# Fitting a nanobody to a helical patch of ATP synthase subunit delta

How does a binder grip a surface that mixes oily and charged side chains? This site on ATP synthase subunit delta from Breznakia sets leucine, valine and isoleucine among acids, amides and a lysine. Covering nonpolar groups is favorable, but burying polar ones is costly unless they find new partners.

Target sequence: MASLAAVRYSQALFELGKEEKKLDVFKKDLENIDNVILENQELSQVLKHPQVEKEDRKAILVKIFKDVDPLIINFLKLLVDRNRFQSIHEIKKDYIHLYNEFNGIEIAYVYSAKSLDDEELSSIVKILEKRFDKKIEVKTRIDETLLAGIRIKVHGEVLDNTIENQMNRMKEQVVKKVL

Starting nanobody: QVQLQESGGGLVQAGGSLTLSCAVSGLTFNINTIGWFRQAPGKEREFVAAILPIIDFKYYTDSVKGRFTISRDNAKNTVFLQMNSLKPEDTAVYYCAALLPGEDPDFINEEDYQYWGQGTQVTVSS

The two are predicted to dock like this:
């Protein structure tokens, strides 16, 4: 659950994105920014460091994120000014939640022991979109503790068909060999 | 094995200039933060400057801003500290050190630096 401060920032940014018709641009920019900071310890350190002056922190934001929308850059500078830059990940997560609700998109987490190919993922998306009557965006996770098959978490539900799929395949093989 | 070796110290008159070098071996030079520290006689060692190579960020303590410039030469695995407009209070043993990746390292805090050079003496006469 996002903090009240993070929710206020994400809501303000989301409303601005609606007014400017930049909801998709803002989503892409926030995802890029969050990923770059997560993967770059030096950047994370500098942006949060109390002894680094705010103007220096803002300068590095402009230097690193040249291709990001100017409104997003100004938003990041505001977070620096308010000593709230540590909330950027939480703000991004809440923004994406607002984005998905606005666009009728549901996130499905698909866990499997081994990577799924594009055809398998496409089939899962089609089944889930029909079941939930929403656009489905799939996020895959490798879970080596699964014996076989897949587990799907979506809309607060868990769709676990790994054992059933194994049993059905074995049944089919037995029927074919008897005949 | 990691080694840092400072050079370029010496005696200089106030207002003069020196360039210190820090040769680094045994590290992936272009991803490690290199810091300069100094210790004046009878005082605790203090932070001077650092260069964060991945984001190309340079940071200086207030007393040396505008006078000192840190730089790096990746081909030579060497970090430089150009010291201009030197003052007697800049007299110290200057150390370079390497900051390794870890849980929330602080590039200003000497305790977070794992590898240290032997130091080079800088003496500024009035």
């Amino acid at each position: 659950m996002a903090s009240l401060a993070a929710v206020r920032y994400s809501q303000a940014l989301f409303e601005l994105g609606k007014e400017e018709k930049k909801l998709d641009v803002f989503k892409k920019d926030l995802e890029n920014i969050d990923n770059v900071i997560l993967e770059n310890q030096e950047l994370s350190q500098v942006l949060k460091h109390p002894q680094v002056e705010k103007e220096d922190r803002k300068a590095i934001l402009v230097k690193i994120f040249k291709d990001v929308d100017p409104l997003i850059i100004n938003f990041l500078k505001l977070l620096v000014d308010r000593n709230r830059f540590q909330s950027i990940h939480e703000i991004k997560k809440d923004y994406i939640h607002l984005y998905n609700e606005f666009n009728g998109i549901e996130i499905a987490y698909v866990y499997s022991a081994k990577s799924l190919d594009d055809e398998e993922l496409s089939s899962i998306v089609k089944i889930l979109e029909k079941r939930f009557d929403k656009k489905i965006e799939v996020k895959t996770r490798i879970d080596e503790t699964l014996l076989a098959g897949i587990r799907i978490k979506v809309h607060g539900e868990v769709l676990d068909n790994t054992i059933e799929n194994q049993m059905n395949r074995m049944k089919e093989q037995v029927v074919k060999k008897v005949l | 094995q990691v080694q840092l070796q400072e050079s370029g110290g010496g005696l200089v008159q106030a207002g003069g200039s020196l360039t210190l070098s820090c040769a680094v071996s045994g590290l992936t030079f272009n991803i490690n933060t290199i810091g300069w520290f100094r210790q004046a006689p009878g005082k605790e060692r203090e932070f001077v400057a650092a260069i964060l190579p991945i984001i190309d960020f340079k940071y200086y303590t207030d007393s040396v801003k505008g006078r000192f410039t840190i730089s790096r030469d990746n081909a030579k695995n060497t970090v430089f500290l150009q010291m201009n407009s030197l003052k007697p209070e800049d007299t110290a043993v200057y150390y370079c050190a390497a900051l390794l990746p870890g849980e929330d390292p602080d590039f200003i805090n000497e305790e977070d630096y794992q590898y240290w050079g032997q130091g080079t003496q800088v003496t500024v006469s009035s």

Every structure and binding effect here is a model's prediction, not an experimental finding. Numbering runs sequentially along each chain, without an antibody scheme. Each step changes the incumbent, the best design so far, and is compared with it.

## N to L at position 30, P to T at position 105

What follows from replacing the binder's N30, which has no steady contact, and P105, whose backbone hydrogen-bonds to target Q45?

Predicted binding is improved, and both changes carry forward. L30 stays free, and T105 keeps the bond. Binder P101 now packs against target E42, while G102 loses its bond to target Q41. Binder D62 also no longer lies near target E53, which may relieve repulsion between acids.

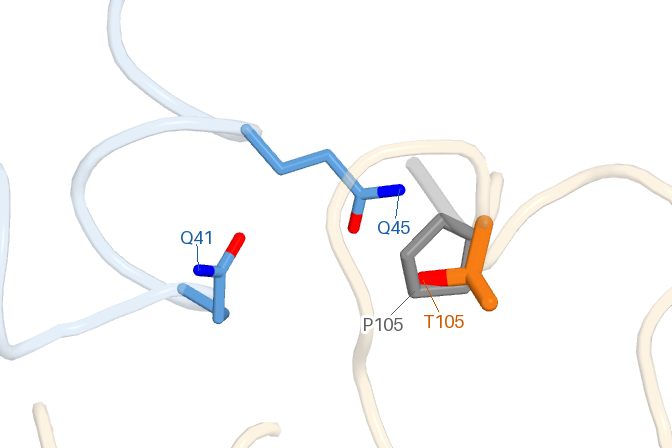
P to T at position 105 beside target Q41 and Q45, with the old side chain gray, the new orange and the target blue. These views use one predicted model apiece and draw its polar contacts as dashes; only those that persist from model to model count as bonds in the text.

## Y to I at position 59, P to I at position 101, I to E at position 108

Binder Y59 bonds to target Q51's backbone and touches Q51 and V52, P101 meets target E42, and I108 covers target H49 and Q51. How do their replacements fare?

They are predicted to be strongly deleterious, and the incumbent stays. No reliable binding geometry emerges. Losing tyrosine's hydroxyl or putting charge into a packing position could be responsible.

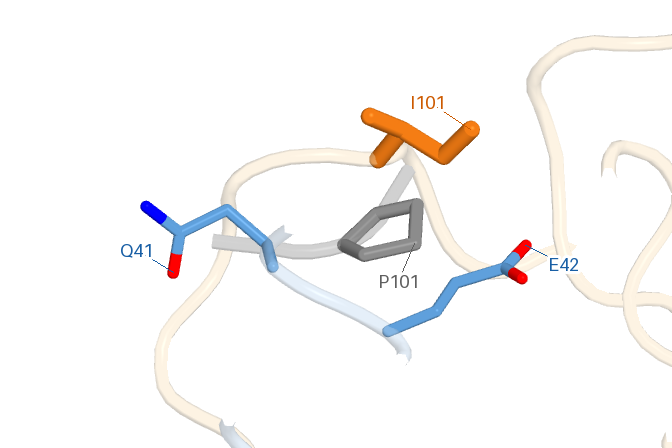
P to I at position 101, overlaid on the earlier pose near target Q41 and E42.

## L to R at position 52, I to R at position 54, Y to K at position 59, D to E at position 106

Binder L52 and I54 lie against target E42, Y59 against target Q51 and V52, and D106 bonds to target H49. What do basic residues and a longer acid do?

Predicted binding is sharply reduced, with no dependable pose, so all are dropped. Although arginine can pair with glutamate, these long, charged side chains may fit poorly where nonpolar ones packed.

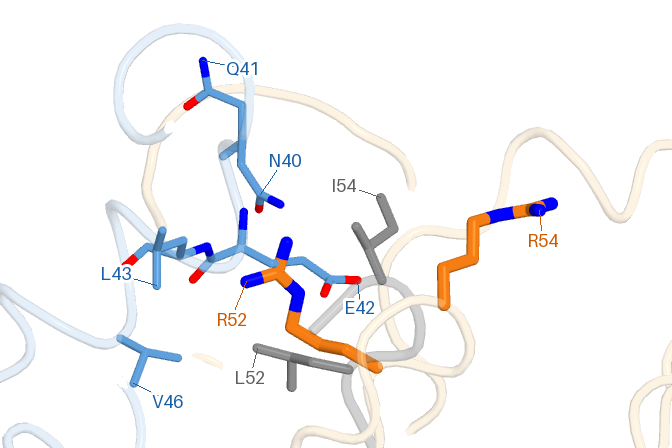
L to R at position 52 and I to R at position 54, overlaid on the earlier pose near target N40, E42 and V46.

## P to S at position 53, I to S at position 54, G to R at position 102, E to P at position 103

Binder P53 grazes target E42, and I54 packs and backbone-bonds there. G102 grazes target Q41, to which E103's backbone bonds. What does exchanging them bring?

The set is predicted to stabilize the complex and joins the incumbent. Binder S54 hydrogen-bonds to target N40 and E42, and T33 gains bonds to E42, though I55 loses one. P103 packs on target Q41, while S53 and R102 remain marginal. Better polar partners for the glutamate plausibly explain the gain, but no change is isolated.

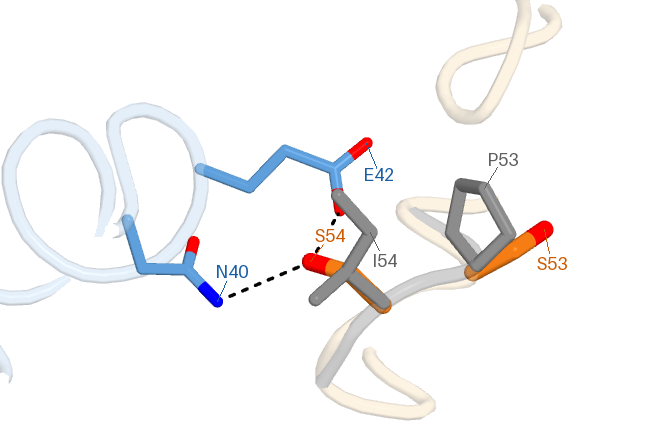
P to S at position 53 and I to S at position 54 beside target N40 and E42.

## N to Q at position 32, T to S at position 33

Binder N32 brushes target E42, and T33 bonds to it through backbone and side chain. What do close chemical relatives do here?

Predicted binding is greatly reduced, the placement becomes uncertain, and neither change stays. Serine retains a hydroxyl, so threonine's methyl may help orient it, or the longer glutamine may disturb the loop.

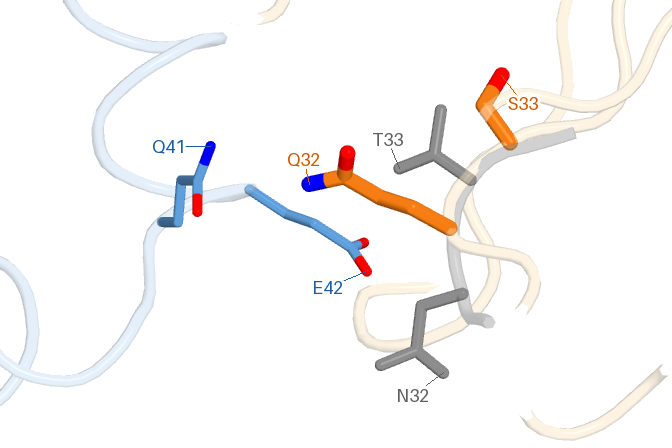
N to Q at position 32 and T to S at position 33 near target Q41 and E42.

## F to L at position 57, P to S at position 103, F to S at position 107

Binder F57 covers target V46, V52 and I60, P103 meets target Q41, and F107 covers target Q45, H49 and V52. What happens without their rings?

The changes are predicted to destabilize the complex severely and are discarded. No trustworthy pose remains, perhaps because smaller side chains cover too little nonpolar surface.

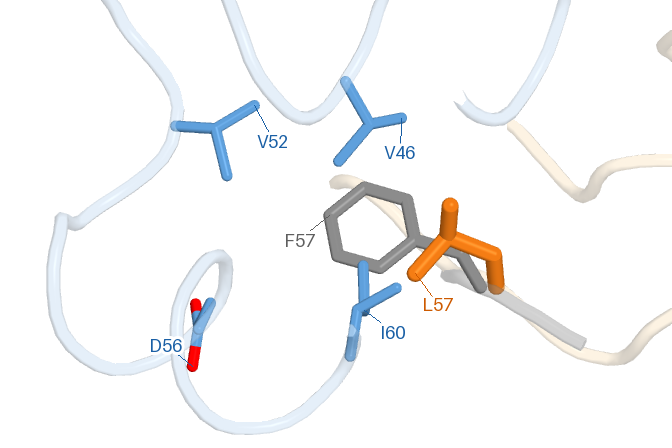
F to L at position 57, overlaid on the earlier pose near target V46, V52 and I60.

## I to V at position 31, D to G at position 104, Q to D at position 114

The binder's I31, D104 and Q114 make no steady target contact. Does replacing them matter?

The combination is predicted to be beneficial and becomes the incumbent. The new residues make no steady contact either, so the interface offers no explanation. An effect on loop shape is possible.

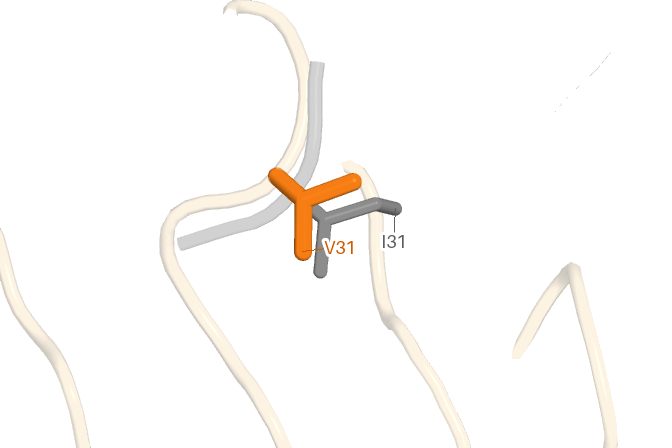
I to V at position 31, with no target residue close enough to draw.

## L to Y at position 52, S to T at position 54

Binder L52 rests on target E42, and S54 bonds to target N40 and E42. How does added bulk affect them?

Predicted binding is much reduced, no convincing pose appears, and the incumbent stands. Tyrosine may crowd the glutamate, or threonine may aim its hydroxyl differently.

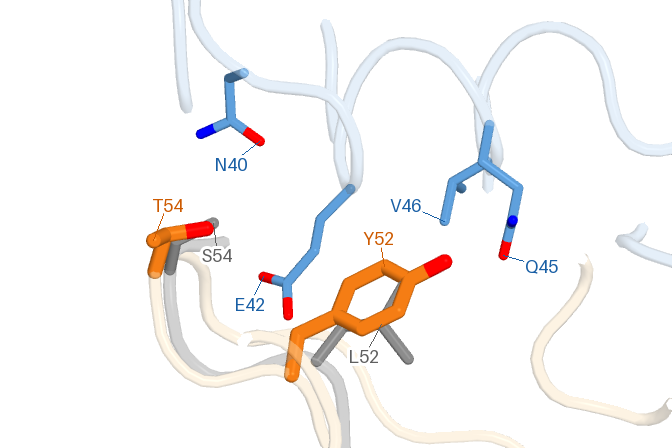
L to Y at position 52 and S to T at position 54, overlaid on the earlier pose near target N40 and E42.

## R to Y at position 102, D to G at position 106, I to V at position 108

Binder R102 skims target Q41, D106 bonds to target H49, and I108 packs on target H49 and Q51. What comes of altering this CDR3 stretch?

The result is predicted to be highly deleterious and is set aside. The nanobody is modelled elsewhere: Y102 meets target R131, L159 and R169, G106 grazes R169, and V108 touches target Q173. Weaker contact around target H49 may have released the original site.

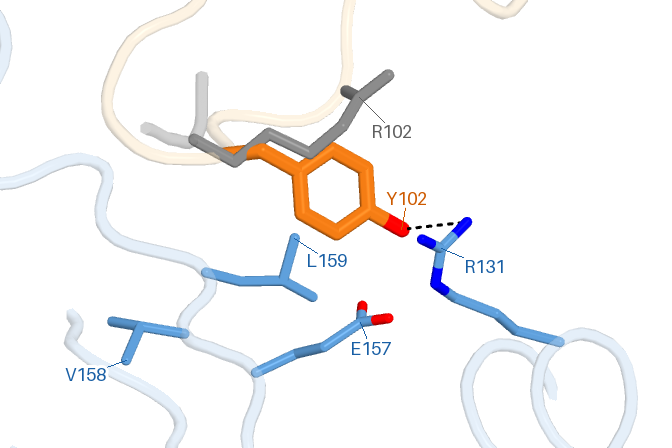
R to Y at position 102, with the old binder overlaid on the new pose near target R131 and L159.

## I to M at position 55, D to R at position 56, D to R at position 106, F to S at position 107

Binder I55 packs on target E42, L43 and V46, and both it and D56 backbone-bond to target K63. D106 and F107 hold target H49. What do these substitutions do?

Predicted binding is drastically reduced, without a credible pose, and none is kept. Arginine near the target's lysine could be repelled, and serine again removes an aromatic contact.

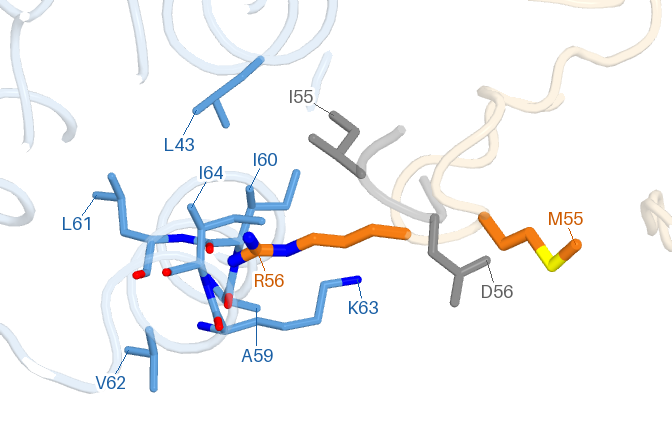
I to M at position 55 and D to R at position 56, overlaid on the earlier pose near target L43, I60 and K63.

## S to H at position 54, D to L at position 106

Binder S54 hydrogen-bonds to target N40 and E42, and D106 to target H49. How do histidine and leucine compare?

They are predicted to destabilize the complex greatly, leaving its geometry unresolved and the incumbent in place. Leucine's side chain cannot hydrogen-bond, and histidine probably cannot reproduce serine's short reach.

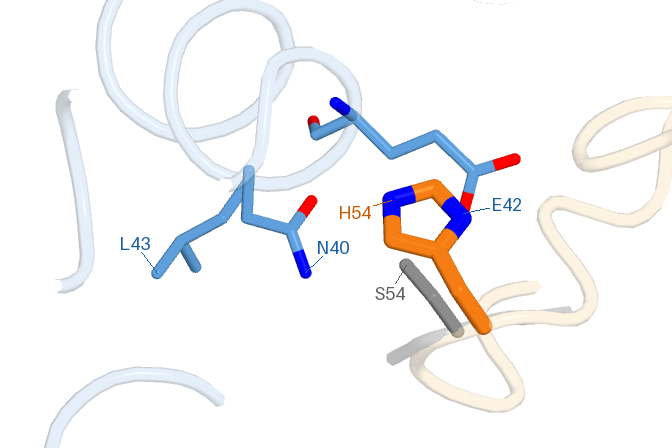
S to H at position 54, overlaid on the earlier pose near target N40, E42 and L43.

## S to A at position 54, R to S at position 102

What happens on trimming binder S54, partner to target N40 and E42, and R102, at the fringe of target Q41?

Predicted binding is reduced, and the incumbent holds. A54 keeps only the backbone bond to target E42, S102 still grazes Q41, and binder P101 stops packing on E42. The missing hydroxyl is the likeliest cause, though the arginine may contribute.

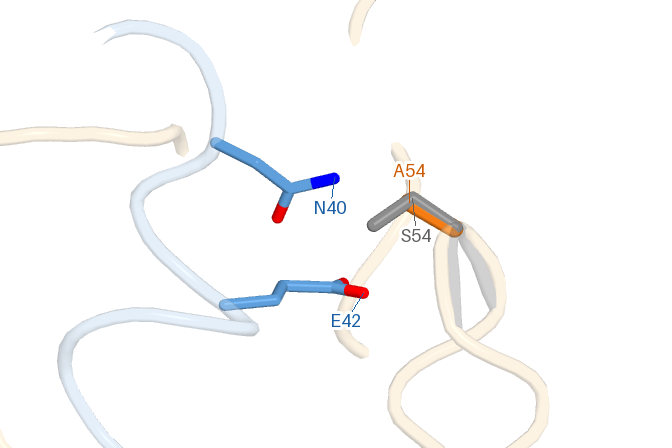
S to A at position 54 beside target N40 and E42.

## T to V at position 33, F to Y at position 107, I to F at position 108

Binder T33 bonds to target E42, F107 lies on target Q45 and H49, and I108 on H49 and Q51. What does this reshaping achieve?

It is predicted to be very deleterious, yields no secure pose and is rejected. Valine mimics threonine's shape without its hydroxyl, and the larger residues may crowd target H49.

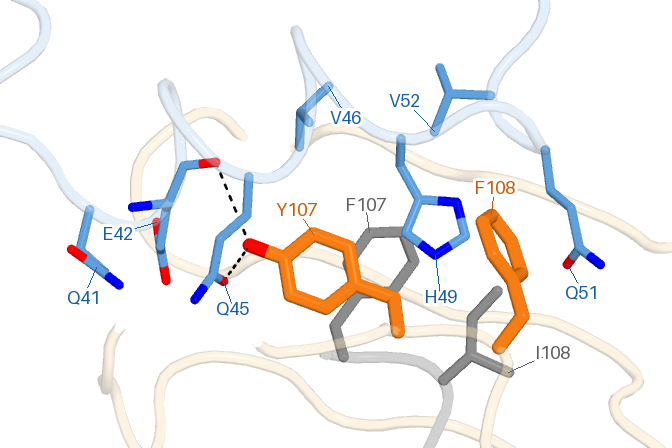
F to Y at position 107 and I to F at position 108 near target Q45, H49 and Q51.

## L to V at position 52, P to A at position 101, D to E at position 106, F to E at position 107

Binder L52 and P101 press on target E42, while D106 and F107 contact target H49. What follows with smaller residues at the first pair and glutamates at the second?

Predicted binding is steeply reduced, with no reliable placement, so the incumbent continues. Thinner packing and a charge in place of a ring are both plausible causes.

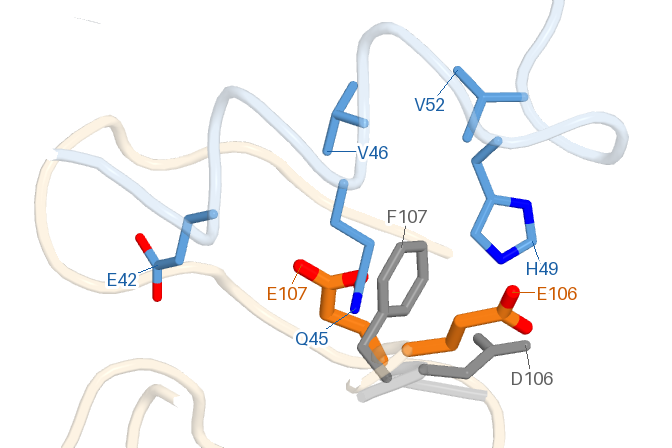
D to E at position 106 and F to E at position 107, overlaid on the earlier pose near target Q45, V46 and H49.

## L to K at position 52, F to T at position 107

Binder L52 packs on target E42, and F107 on target Q45 and H49. How do polar replacements behave?

The pair is predicted to destabilize the complex heavily and is dropped. With no dependable pose, there is no evidence that lysine pairs with the glutamate. Lost nonpolar packing may dominate.

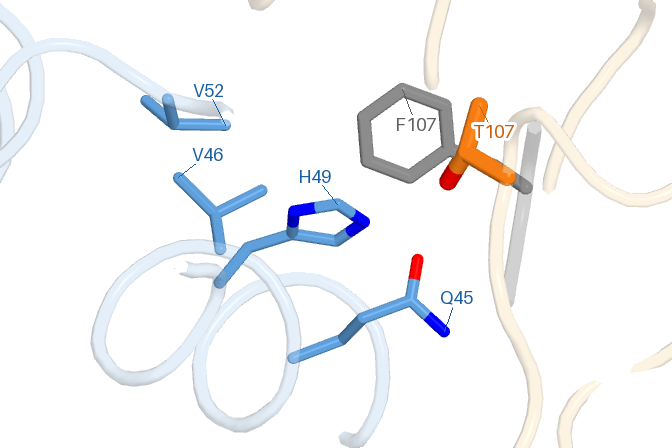
F to T at position 107, overlaid on the earlier pose near target Q45, V46, H49 and V52.

## L to Q at position 52, S to L at position 54, F to Y at position 107

Binder L52 and S54 flank target E42, and F107 sits against target Q45 and H49. What does redistributing polar groups do?

Predicted binding is far reduced, the pose is indeterminate, and the incumbent remains. Leucine forfeits serine's side-chain bonds, while glutamine and tyrosine may bury unpaired polar atoms.

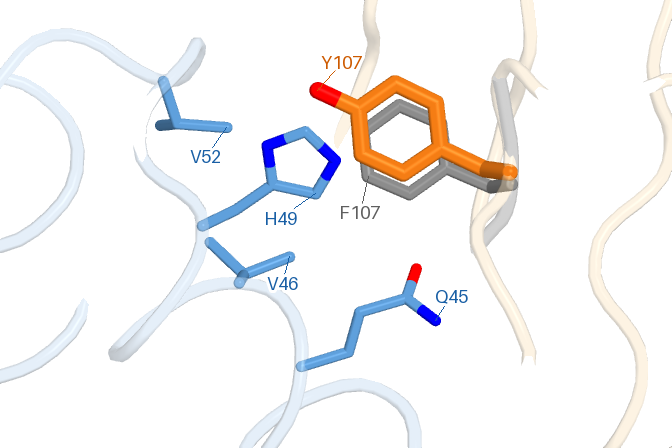
F to Y at position 107, overlaid on the earlier pose near target Q45, V46, H49 and V52.

## S to F at position 53, S to Q at position 54

Binder S53 and S54 both backbone-bond to target E42, and S54's hydroxyl reaches target N40 and E42. What do larger residues offer?

They are predicted to be strongly deleterious and are not adopted. Both backbone bonds persist, Q54 packs on E42, and binder D56 gains a salt bridge to target K63. However, the hydroxyl's bonds vanish, as does binder T33's backbone bond to E42, and these losses apparently outweigh the gains.

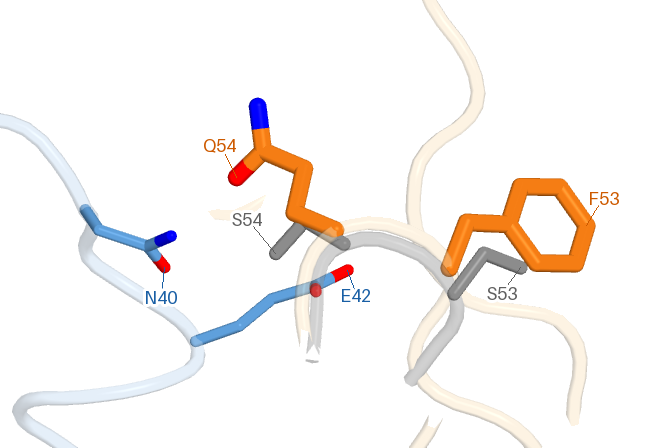
S to F at position 53 and S to Q at position 54 beside target N40 and E42.

## What does this target want from a binder?

The best design combines the changes at positions 30, 31, 53, 54, 102 to 105 and 114. Its predicted binding is greatly improved over the start, and its interface is modelled with confidence.

Final nanobody: QVQLQESGGGLVQAGGSLTLSCAVSGLTFLVNTIGWFRQAPGKEREFVAAILSSIDFKYYTDSVKGRFTISRDNAKNTVFLQMNSLKPEDTAVYYCAALLPRPGTDFINEEDYDYWGQGTQVTVSS

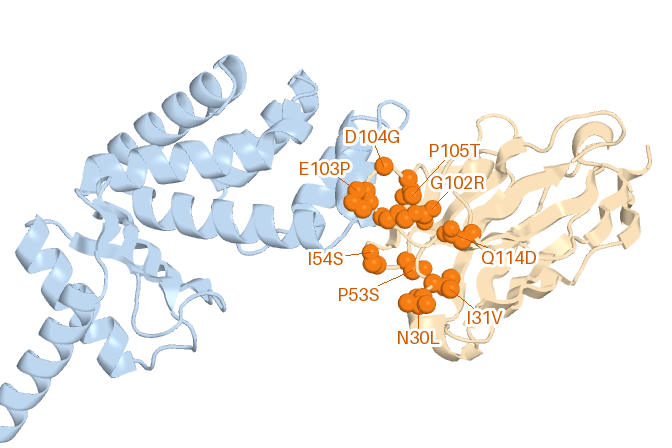
The final complex, with the target pale blue, the binder pale orange and changed side chains as orange spheres.

The predictions favor surrounding target E42 with neutral hydrogen-bond donors: the hydroxyls of binder T33 and S54, the latter also reaching target N40, and the backbone at positions 33, 53 and 54. Binder L52 and P101 supply nonpolar packing alongside, and P103 rests on target Q41.

They also favor hydrophobic side chains at binder I55 and F57 over target L43, V46, V52 and I60, with backbone bonds from I55 and D56 to target K63. Around target Q45, H49 and Q51, the preferred arrangement uses Y59's ring and hydroxyl, T105's backbone, a short acid at D106, a phenyl ring at F107 and a branched aliphatic residue at I108.

The predictions argue against adding long basic residues beside target E42, removing the binder's hydroxyls there, or replacing its aromatic contacts. Because every step combines changes, each single-position preference remains an inference.